Engineer: The target is the Spherulation-specific family 4 protein from Kineosporia: MSFRFRRPRLLGQAVPMYVHPVLGPDAWQALGQADLGQGFAVVNAANGPGTAADSVYEGALGALSAPVVGYADYAYGGRGLDLLLADLENWRRLYGITGLFLDQVTSHPQNPGAAADLIARLRDAGATRVIVNPGVEPAPMWCQVADVVVSFEGSWAAHQGYAPADWLREIPAERLCHLVHSVPSGVPGTEVAAQIMDTGAGIAGVSHEHLPNPWTGALLSSGRT

The starting minibinder is: SKEELIEILEFLDGVIFFLKFELKDAQKNGSDDGKKLAVILEELLKIVQEAFKEVLKEYEKEQ

Predicted structure:
Amino acid sequence: MSFRFRRPRLLGQAVPMYVHPVLGPDAWQALGQADLGQGFAVVNAANGPGTAADSVYEGALGALSAPVVGYADYAYGGRGLDLLLADLENWRRLYGITGLFLDQVTSHPQNPGAAADLIARLRDAGATRVIVNPGVEPAPMWCQVADVVVSFEGSWAAHQGYAPADWLREIPAERLCHLVHSVPSGVPGTEVAAQIMDTGAGIAGVSHEHLPNPWTGALLSSGRT
Amino acid sequence: SKEELIEILEFLDGVIFFLKFELKDAQKNGSDDGKKLAVILEELLKIVQEAFKEVLKEYEKEQ
């Protein structure tokens, strides 16, 4: 067989931009120059969109050409459809953002059909992209209904023990994302990205920062190639 | 002064992230105590976020 092994670059970068533009102007400027591929930036103005526009956020968002999704807290099902619809409407109304990043998603919901219906209802209301973050191996339903699933969020140390279930290897790489923080300074971002790709995920967010906020807009240092 | 306002914004940002971190932990807990704590943390978070917005308005005026 004429198999040609190639090391493709990541399909995309996920960049949680959890620092205000006034406090992280260099990170926001770097994001404005970045090509995220099939990835996205996640913005979080007020644990979600808030109810009134932040003029500094408006200006910073207007300078981006990368795809942007707005943070919304699913809170393990504790925030129901009406609250998520309000977040979606406020992201659109205040900032023109129609993609959603649902955080604290229950990995294995008690009622998968209701969870799937919730996603369909968000799309009917205008969500142009829905990303869900259980941060661990999800129930397969999530990979059917979401555009992207964050199937791992954790430290680089924890990622050394990560092994995807067989069924995850059948999911298209562009639908799987890993968010890996606490990467030691001596480990290049390209090594982290390569390990993530070997698991079958095509979208990656990588940070050398630590908890409580490891997501300050870091870009993969050699993401050009 | 603009320098003092940035220092206040940085302080408030640190408090906001501390509260977000604790809120996520309380929500993950799911117990009655965790739910009660989550309500308190959400209210505190809103208060600090409003303070951040007010200081930001003053910062913008200094330009």

All structures and binding effects here are predictions from computer-modelled interfaces, not measurements.

What does L56Q+Y59S do? On the binder's second helix, Leu56 rests against the target's His20, Val22 and Val56, and Tyr59 against Val22.

Analyst: Predicted binding is greatly reduced, and no reliable pose emerges. Polar side chains probably cover this largely hydrophobic patch poorly, though either replacement could be responsible.

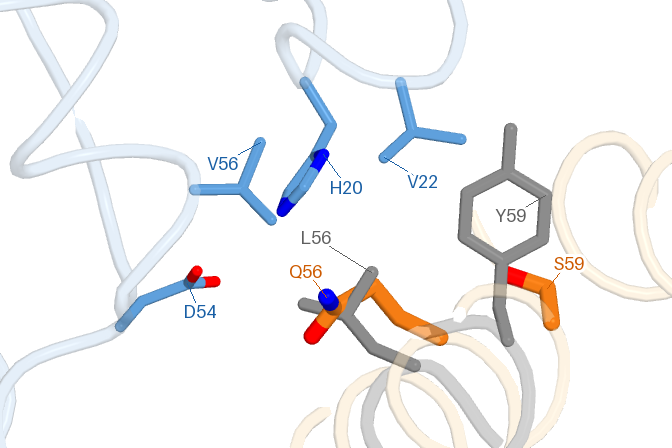
L56Q+Y59S beside target His20, Val22, Asp54 and Val56, with old side chains gray, new ones orange and target residues blue. In every panel, a dashed line is a polar contact in that particular model; the text goes by what most predictions agree on, which may be fewer bonds.

Engineer: And F18Q+Q27R, on the first helix? Phe18 has no consistent contact, while Gln27 hydrogen-bonds to target Gln104.

Analyst: Predicted binding improves greatly, making this the parent sequence. Arg27 keeps that bond, forms a salt bridge with target Asp73 and lies against Ala75 and Tyr76. Gln18 only grazes target Pro212, and binder Lys24 loses its salt bridge to Asp103. Arginine's reach and charge plausibly help, but its effect isn't isolated.

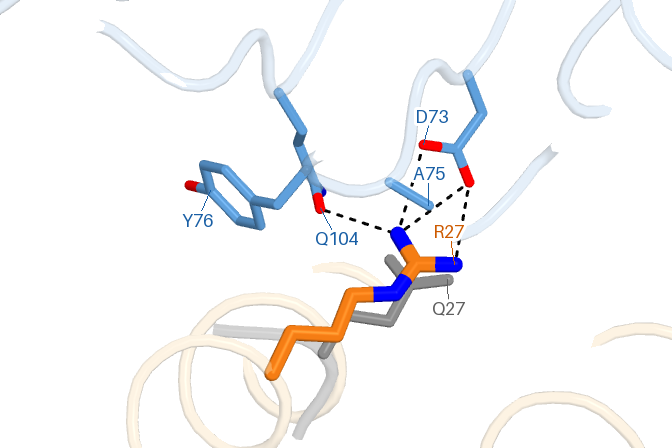
Q27R with target Asp73, Ala75, Tyr76 and Gln104.

Engineer: What about L45Q+Y59N? Leu45, on the second helix, brushes target Asn47, and Tyr59 covers Val22.

Analyst: Predicted binding drops sharply, with no dependable pose. Again a small polar residue replaces the ring at 59, which may matter, although Gln45 could contribute.

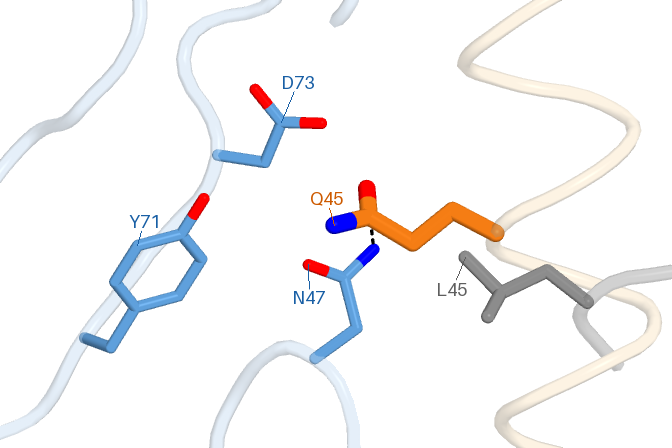
L45Q near target Asn47, Tyr71 and Asp73.

Engineer: How does I6F+F17D fare? On the first helix, Ile6 skims target Val22 and Leu23, and Phe17 contacts Tyr18 and Asn213.

Analyst: It improves predicted binding and becomes the parent sequence. Phe6 settles against Leu23, and Asp17 hydrogen-bonds to Asn213. Binder Lys24 regains its salt bridge, while Lys20 slips from target Asn47. Fuller hydrophobic cover and a polar partner for the asparagine could both help.

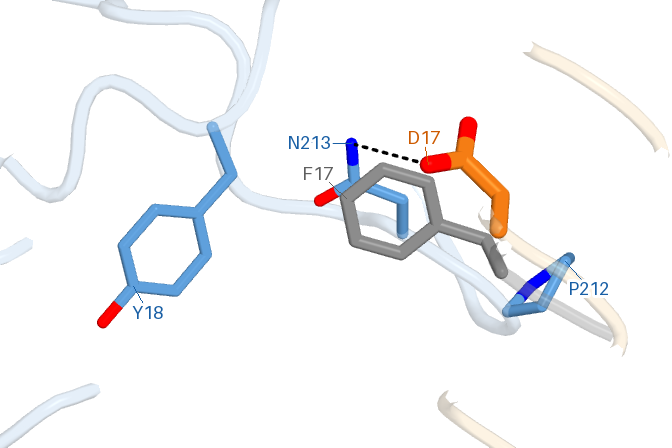
F17D with target Tyr18, Pro212 and Asn213.

Engineer: Then F6M+Y59F, where Phe6 touches target Leu23 and Tyr59 touches Val22?

Analyst: Predicted binding is essentially unchanged, so the parent sequence stays. Met6 only grazes Val22 and Leu23, while Phe59 keeps the Val22 contact. The tyrosine's hydroxyl seems dispensable.

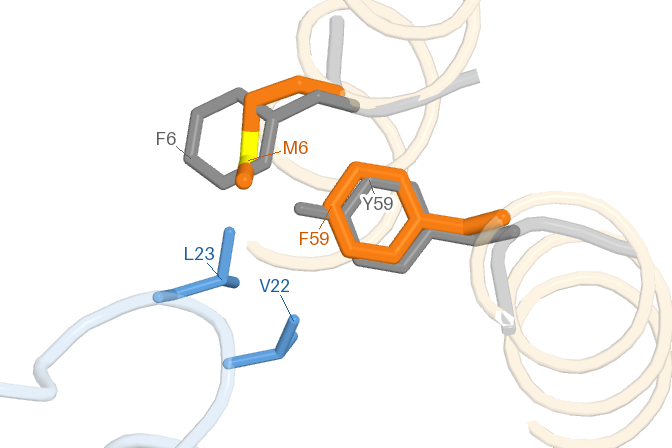
F6M+Y59F with target Val22 and Leu23.

Engineer: What happens with D17E+L56V? Asp17 bonds to target Asn213, and Leu56 spans His20, Val22 and Val56.

Analyst: Predicted binding is reduced. Glu17 touches Asn213 without the hydrogen bond, and the binder's new valine reaches only His20. One side chain may be too long and the other too short.

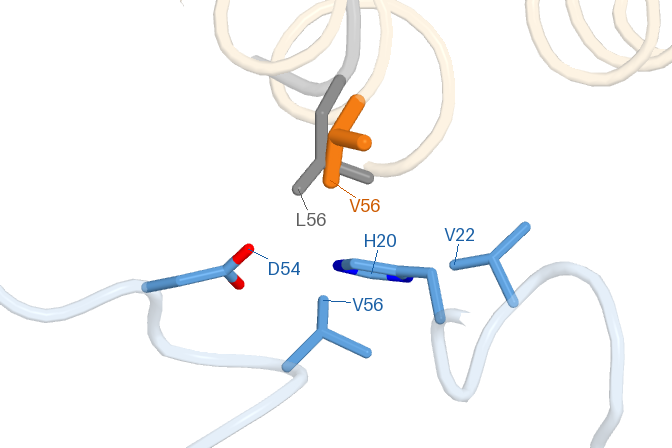
L56V with target His20, Val22, Asp54 and Val56.

Engineer: And L9Y+R27Q? Leu9, on the first helix, barely reaches target Val22 and Leu23, while Arg27 engages Asp73, Ala75, Tyr76 and Gln104.

Analyst: There is a large reduction in predicted binding, and the pose is uncertain. Glutamine cannot form the Asp73 salt bridge, a likely cost, but the bulkier Tyr9 might also interfere.

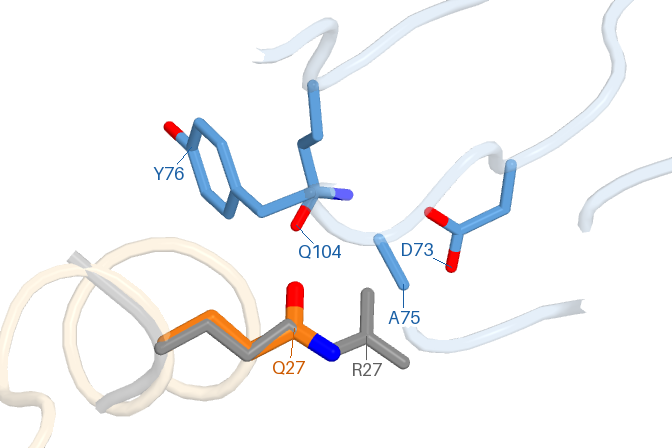
R27Q overlaid on the parent's pose, with target Asp73, Ala75, Tyr76 and Gln104.

Engineer: What about D17E+F52V? Asp17 bonds to target Asn213, and Phe52, on the second helix, lies against His20 and Leu23.

Analyst: Predicted binding falls steeply. Glu17 again lacks the hydrogen bond, Val52 makes no lasting contact, and binder Leu56 loses target Val22 and Val56. This is worse than the earlier Glu17 mutant, suggesting that Phe52's bulk supports the whole patch.

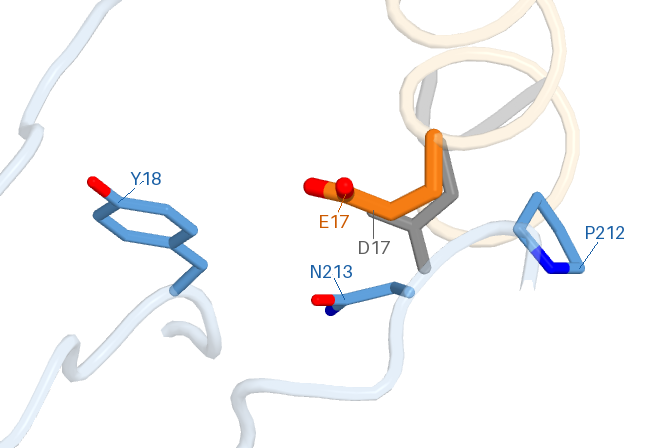
D17E with target Tyr18, Pro212 and Asn213.

Engineer: How about L9E+K24E? Leu9 skims target Val22 and Leu23, while Lys24 pairs with Asp103 and touches Gln104.

Analyst: Predicted binding is much reduced, without a trustworthy pose. Glu24 would probably repel Asp103, and Glu9 would put a charge beside hydrophobic residues. Either could explain it.

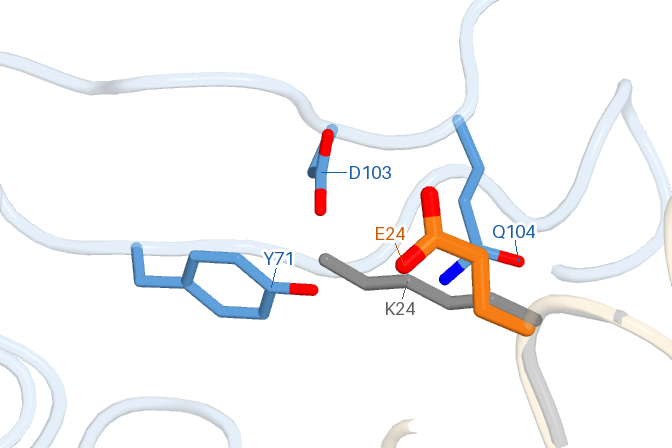
K24E overlaid on the parent's pose, with target Tyr71, Asp103 and Gln104.

Engineer: And E10Q+L45V? Glu10, on the first helix, grazes target Leu23, and Leu45 now rests on Asn47.

Analyst: Predicted binding stays about level. Gln10 still grazes Leu23. Val45 loses Asn47, but binder Lys20 picks up that contact, perhaps compensating.

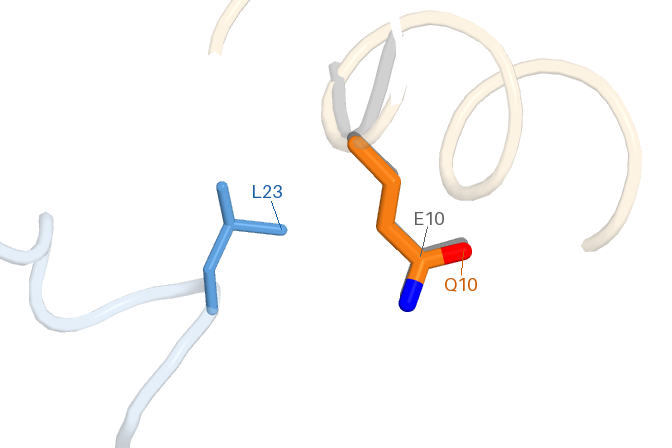
E10Q beside target Leu23.

Engineer: What does E10N+E60H do? Glu10 brushes target Leu23, and Glu60, late in the second helix, touches target Val56.

Analyst: It reduces predicted binding. Asn10 and His60 keep those same contacts, so the contacts don't explain the loss.

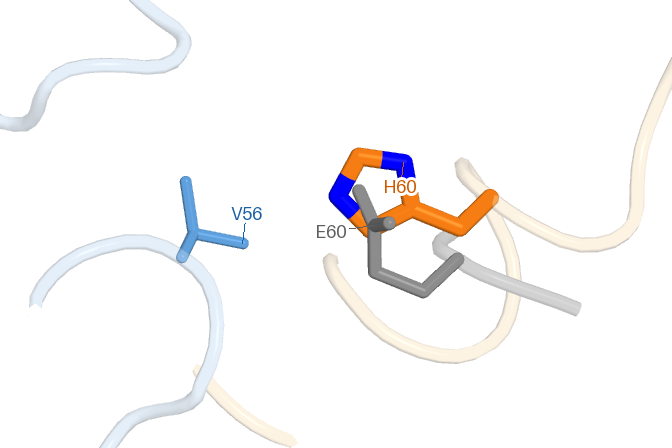
E60H beside target Val56.

Engineer: Then K24P+L45I, with Lys24 on target Asp103 and Gln104, and Leu45 on Asn47?

Analyst: Predicted binding is about unchanged. Pro24 keeps Gln104 without the salt bridge, Ile45 loses Asn47, and binder Arg27 gains packing against Gln104. Proline usually strains a helix, so I'd treat this tolerance cautiously, but the bridge appears optional.

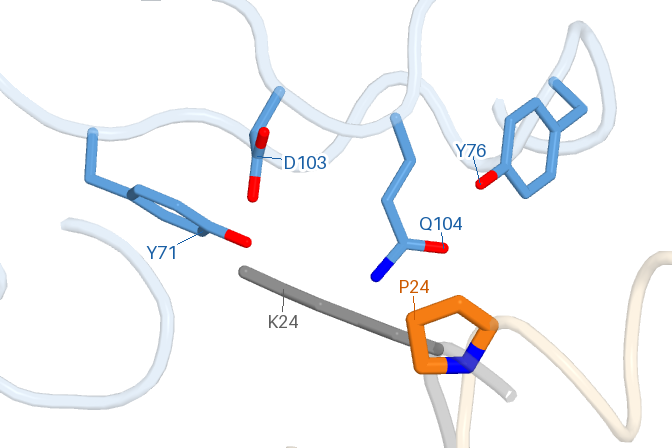
K24P with target Tyr71, Tyr76, Asp103 and Gln104.

Engineer: What about E10D+F21V? Glu10 skims target Leu23, and Phe21, on the first helix, covers Leu211 and Pro212.

Analyst: There is little change in predicted binding. Asp10 still skims Leu23, and Val21 retains only Pro212. Binder Lys24 and Leu56 lose contacts, while Phe6 gains target Val22 and Asp17 gains Pro212, possibly offsetting the losses.

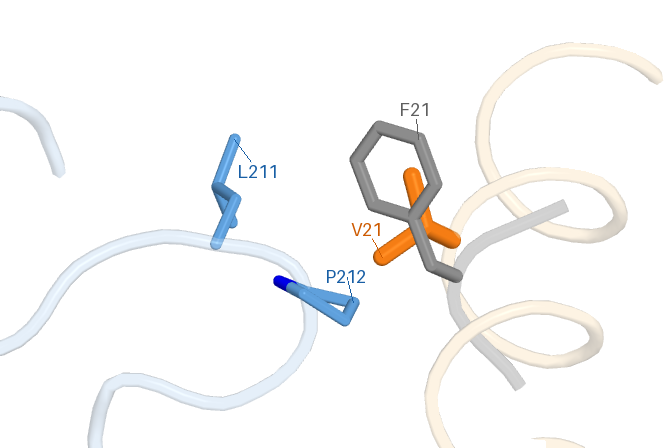
F21V with target Leu211 and Pro212.

Engineer: And F21Y+K24I? Phe21 contacts target Leu211 and Pro212, and Lys24 contacts Asp103 and Gln104.

Analyst: Predicted binding holds steady. Tyr21 keeps both contacts, and Ile24 touches Gln104. Removing the positive charge at 24 again seems tolerable.

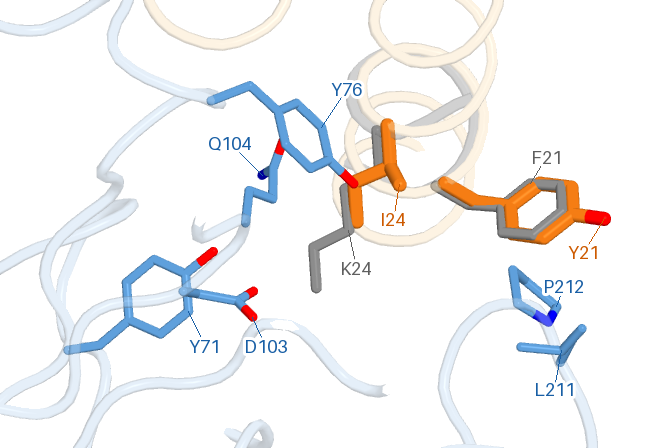
F21Y+K24I with target Tyr71, Tyr76, Asp103, Gln104, Leu211 and Pro212.

Engineer: How does D17F+Y59Q fare, given Asp17's bond to target Asn213 and Tyr59's contact with Val22?

Analyst: Predicted binding is heavily reduced. Phe17 returns to target Tyr18 and Asn213 without a hydrogen bond, and Gln59 scarcely reaches Val22. The binder's Lys24 salt bridge and Glu60 contact also disappear. Every mutant lacking a ring at 59 has fared badly, though each carried another replacement.

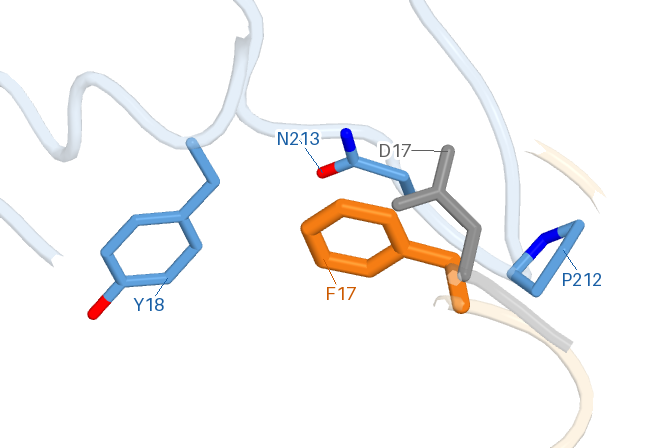
D17F with target Tyr18, Pro212 and Asn213.

Engineer: What about K20L+R27H? Lys20, on the first helix, grazes target Asn44 and Asn47, while Arg27 engages Asp73, Ala75, Tyr76 and Gln104.

Analyst: Predicted binding is roughly unchanged. Leu20 leans on Asn47, and His27 hydrogen-bonds to Asp73 and touches Ala75. Engaging Asp73 may matter more than having arginine itself, unless Leu20 masks a loss.

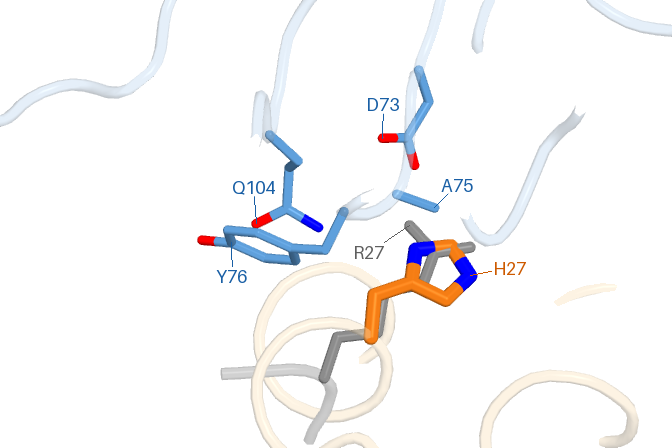
R27H with target Asp73, Ala75, Tyr76 and Gln104.

Engineer: And F6M+D17T, where Phe6 rests on target Leu23 and Asp17 bonds to Asn213?

Analyst: It leaves predicted binding about the same. Met6 again makes only glancing contact, and Thr17 fits against Pro212 and Asn213 without the hydrogen bond. Compact size may therefore count for more at 17 than the bond.

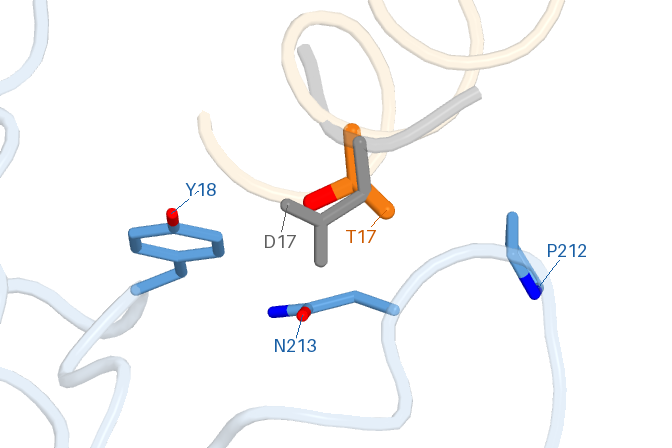
D17T with target Tyr18, Pro212 and Asn213.

Engineer: What does D13S+Q49L do? Asp13, on the first helix, touches target Leu23, and Gln49, on the second, touches Ala46.

Analyst: Predicted binding is improved, and this becomes the parent sequence. Ser13 only brushes Leu23, Leu49 sits against Ala46, and binder Lys20 gains hydrogen bonds to target Asn47 and Tyr71. Removing a charge beside leucine and giving alanine a hydrophobic partner could each contribute.

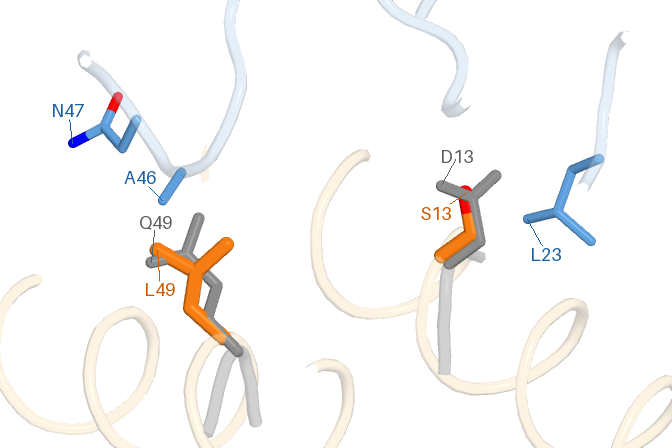
D13S+Q49L with target Leu23, Ala46 and Asn47.

Engineer: Which design is best overall?

Analyst: The one carrying I6F+D13S+F17D+F18Q+Q27R+Q49L, with a confidently modelled interface and predicted binding greatly improved over the start: SKEELFEILEFLSGVIDQLKFELKDARKNGSDDGKKLAVILEELLKIVLEAFKEVLKEYEKEQ

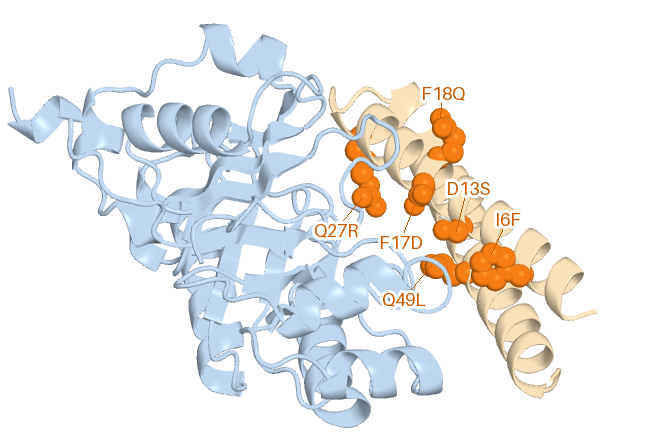
The final complex, with the target pale blue, the binder pale orange and side chains that differ from the start as orange spheres.

Engineer: So what does this target want from a binder?

Analyst: Replacements came in pairs, so individual roles are inferred. The predictions favor large hydrophobic side chains over the target's His20, Val22, Leu23 and Val56: binder Phe52, Leu56 and an aromatic ring at 59, with phenylalanine or methionine at 6.

They also favor a partner for target Asp73 at binder position 27, either arginine or possibly histidine. In the best design, binder Lys20 also forms a salt bridge with Asp73, and Lys24 pairs with target Asp103, though uncharged residues are tolerated at both positions. A compact aspartate or threonine suits position 17 beside target Asn213, and leucine suits 49 against target Ala46, alongside serine at 13. Position 21, over target Leu211 and Pro212, accepts rings or valine.

The predictions argue against shrinking 52 or 56, swapping the ring at 59 for a polar side chain, or putting longer residues at 17. They also caution against glutamine at 27, glutamate facing target Asp103, and tyrosine or glutamate in place of binder Leu9.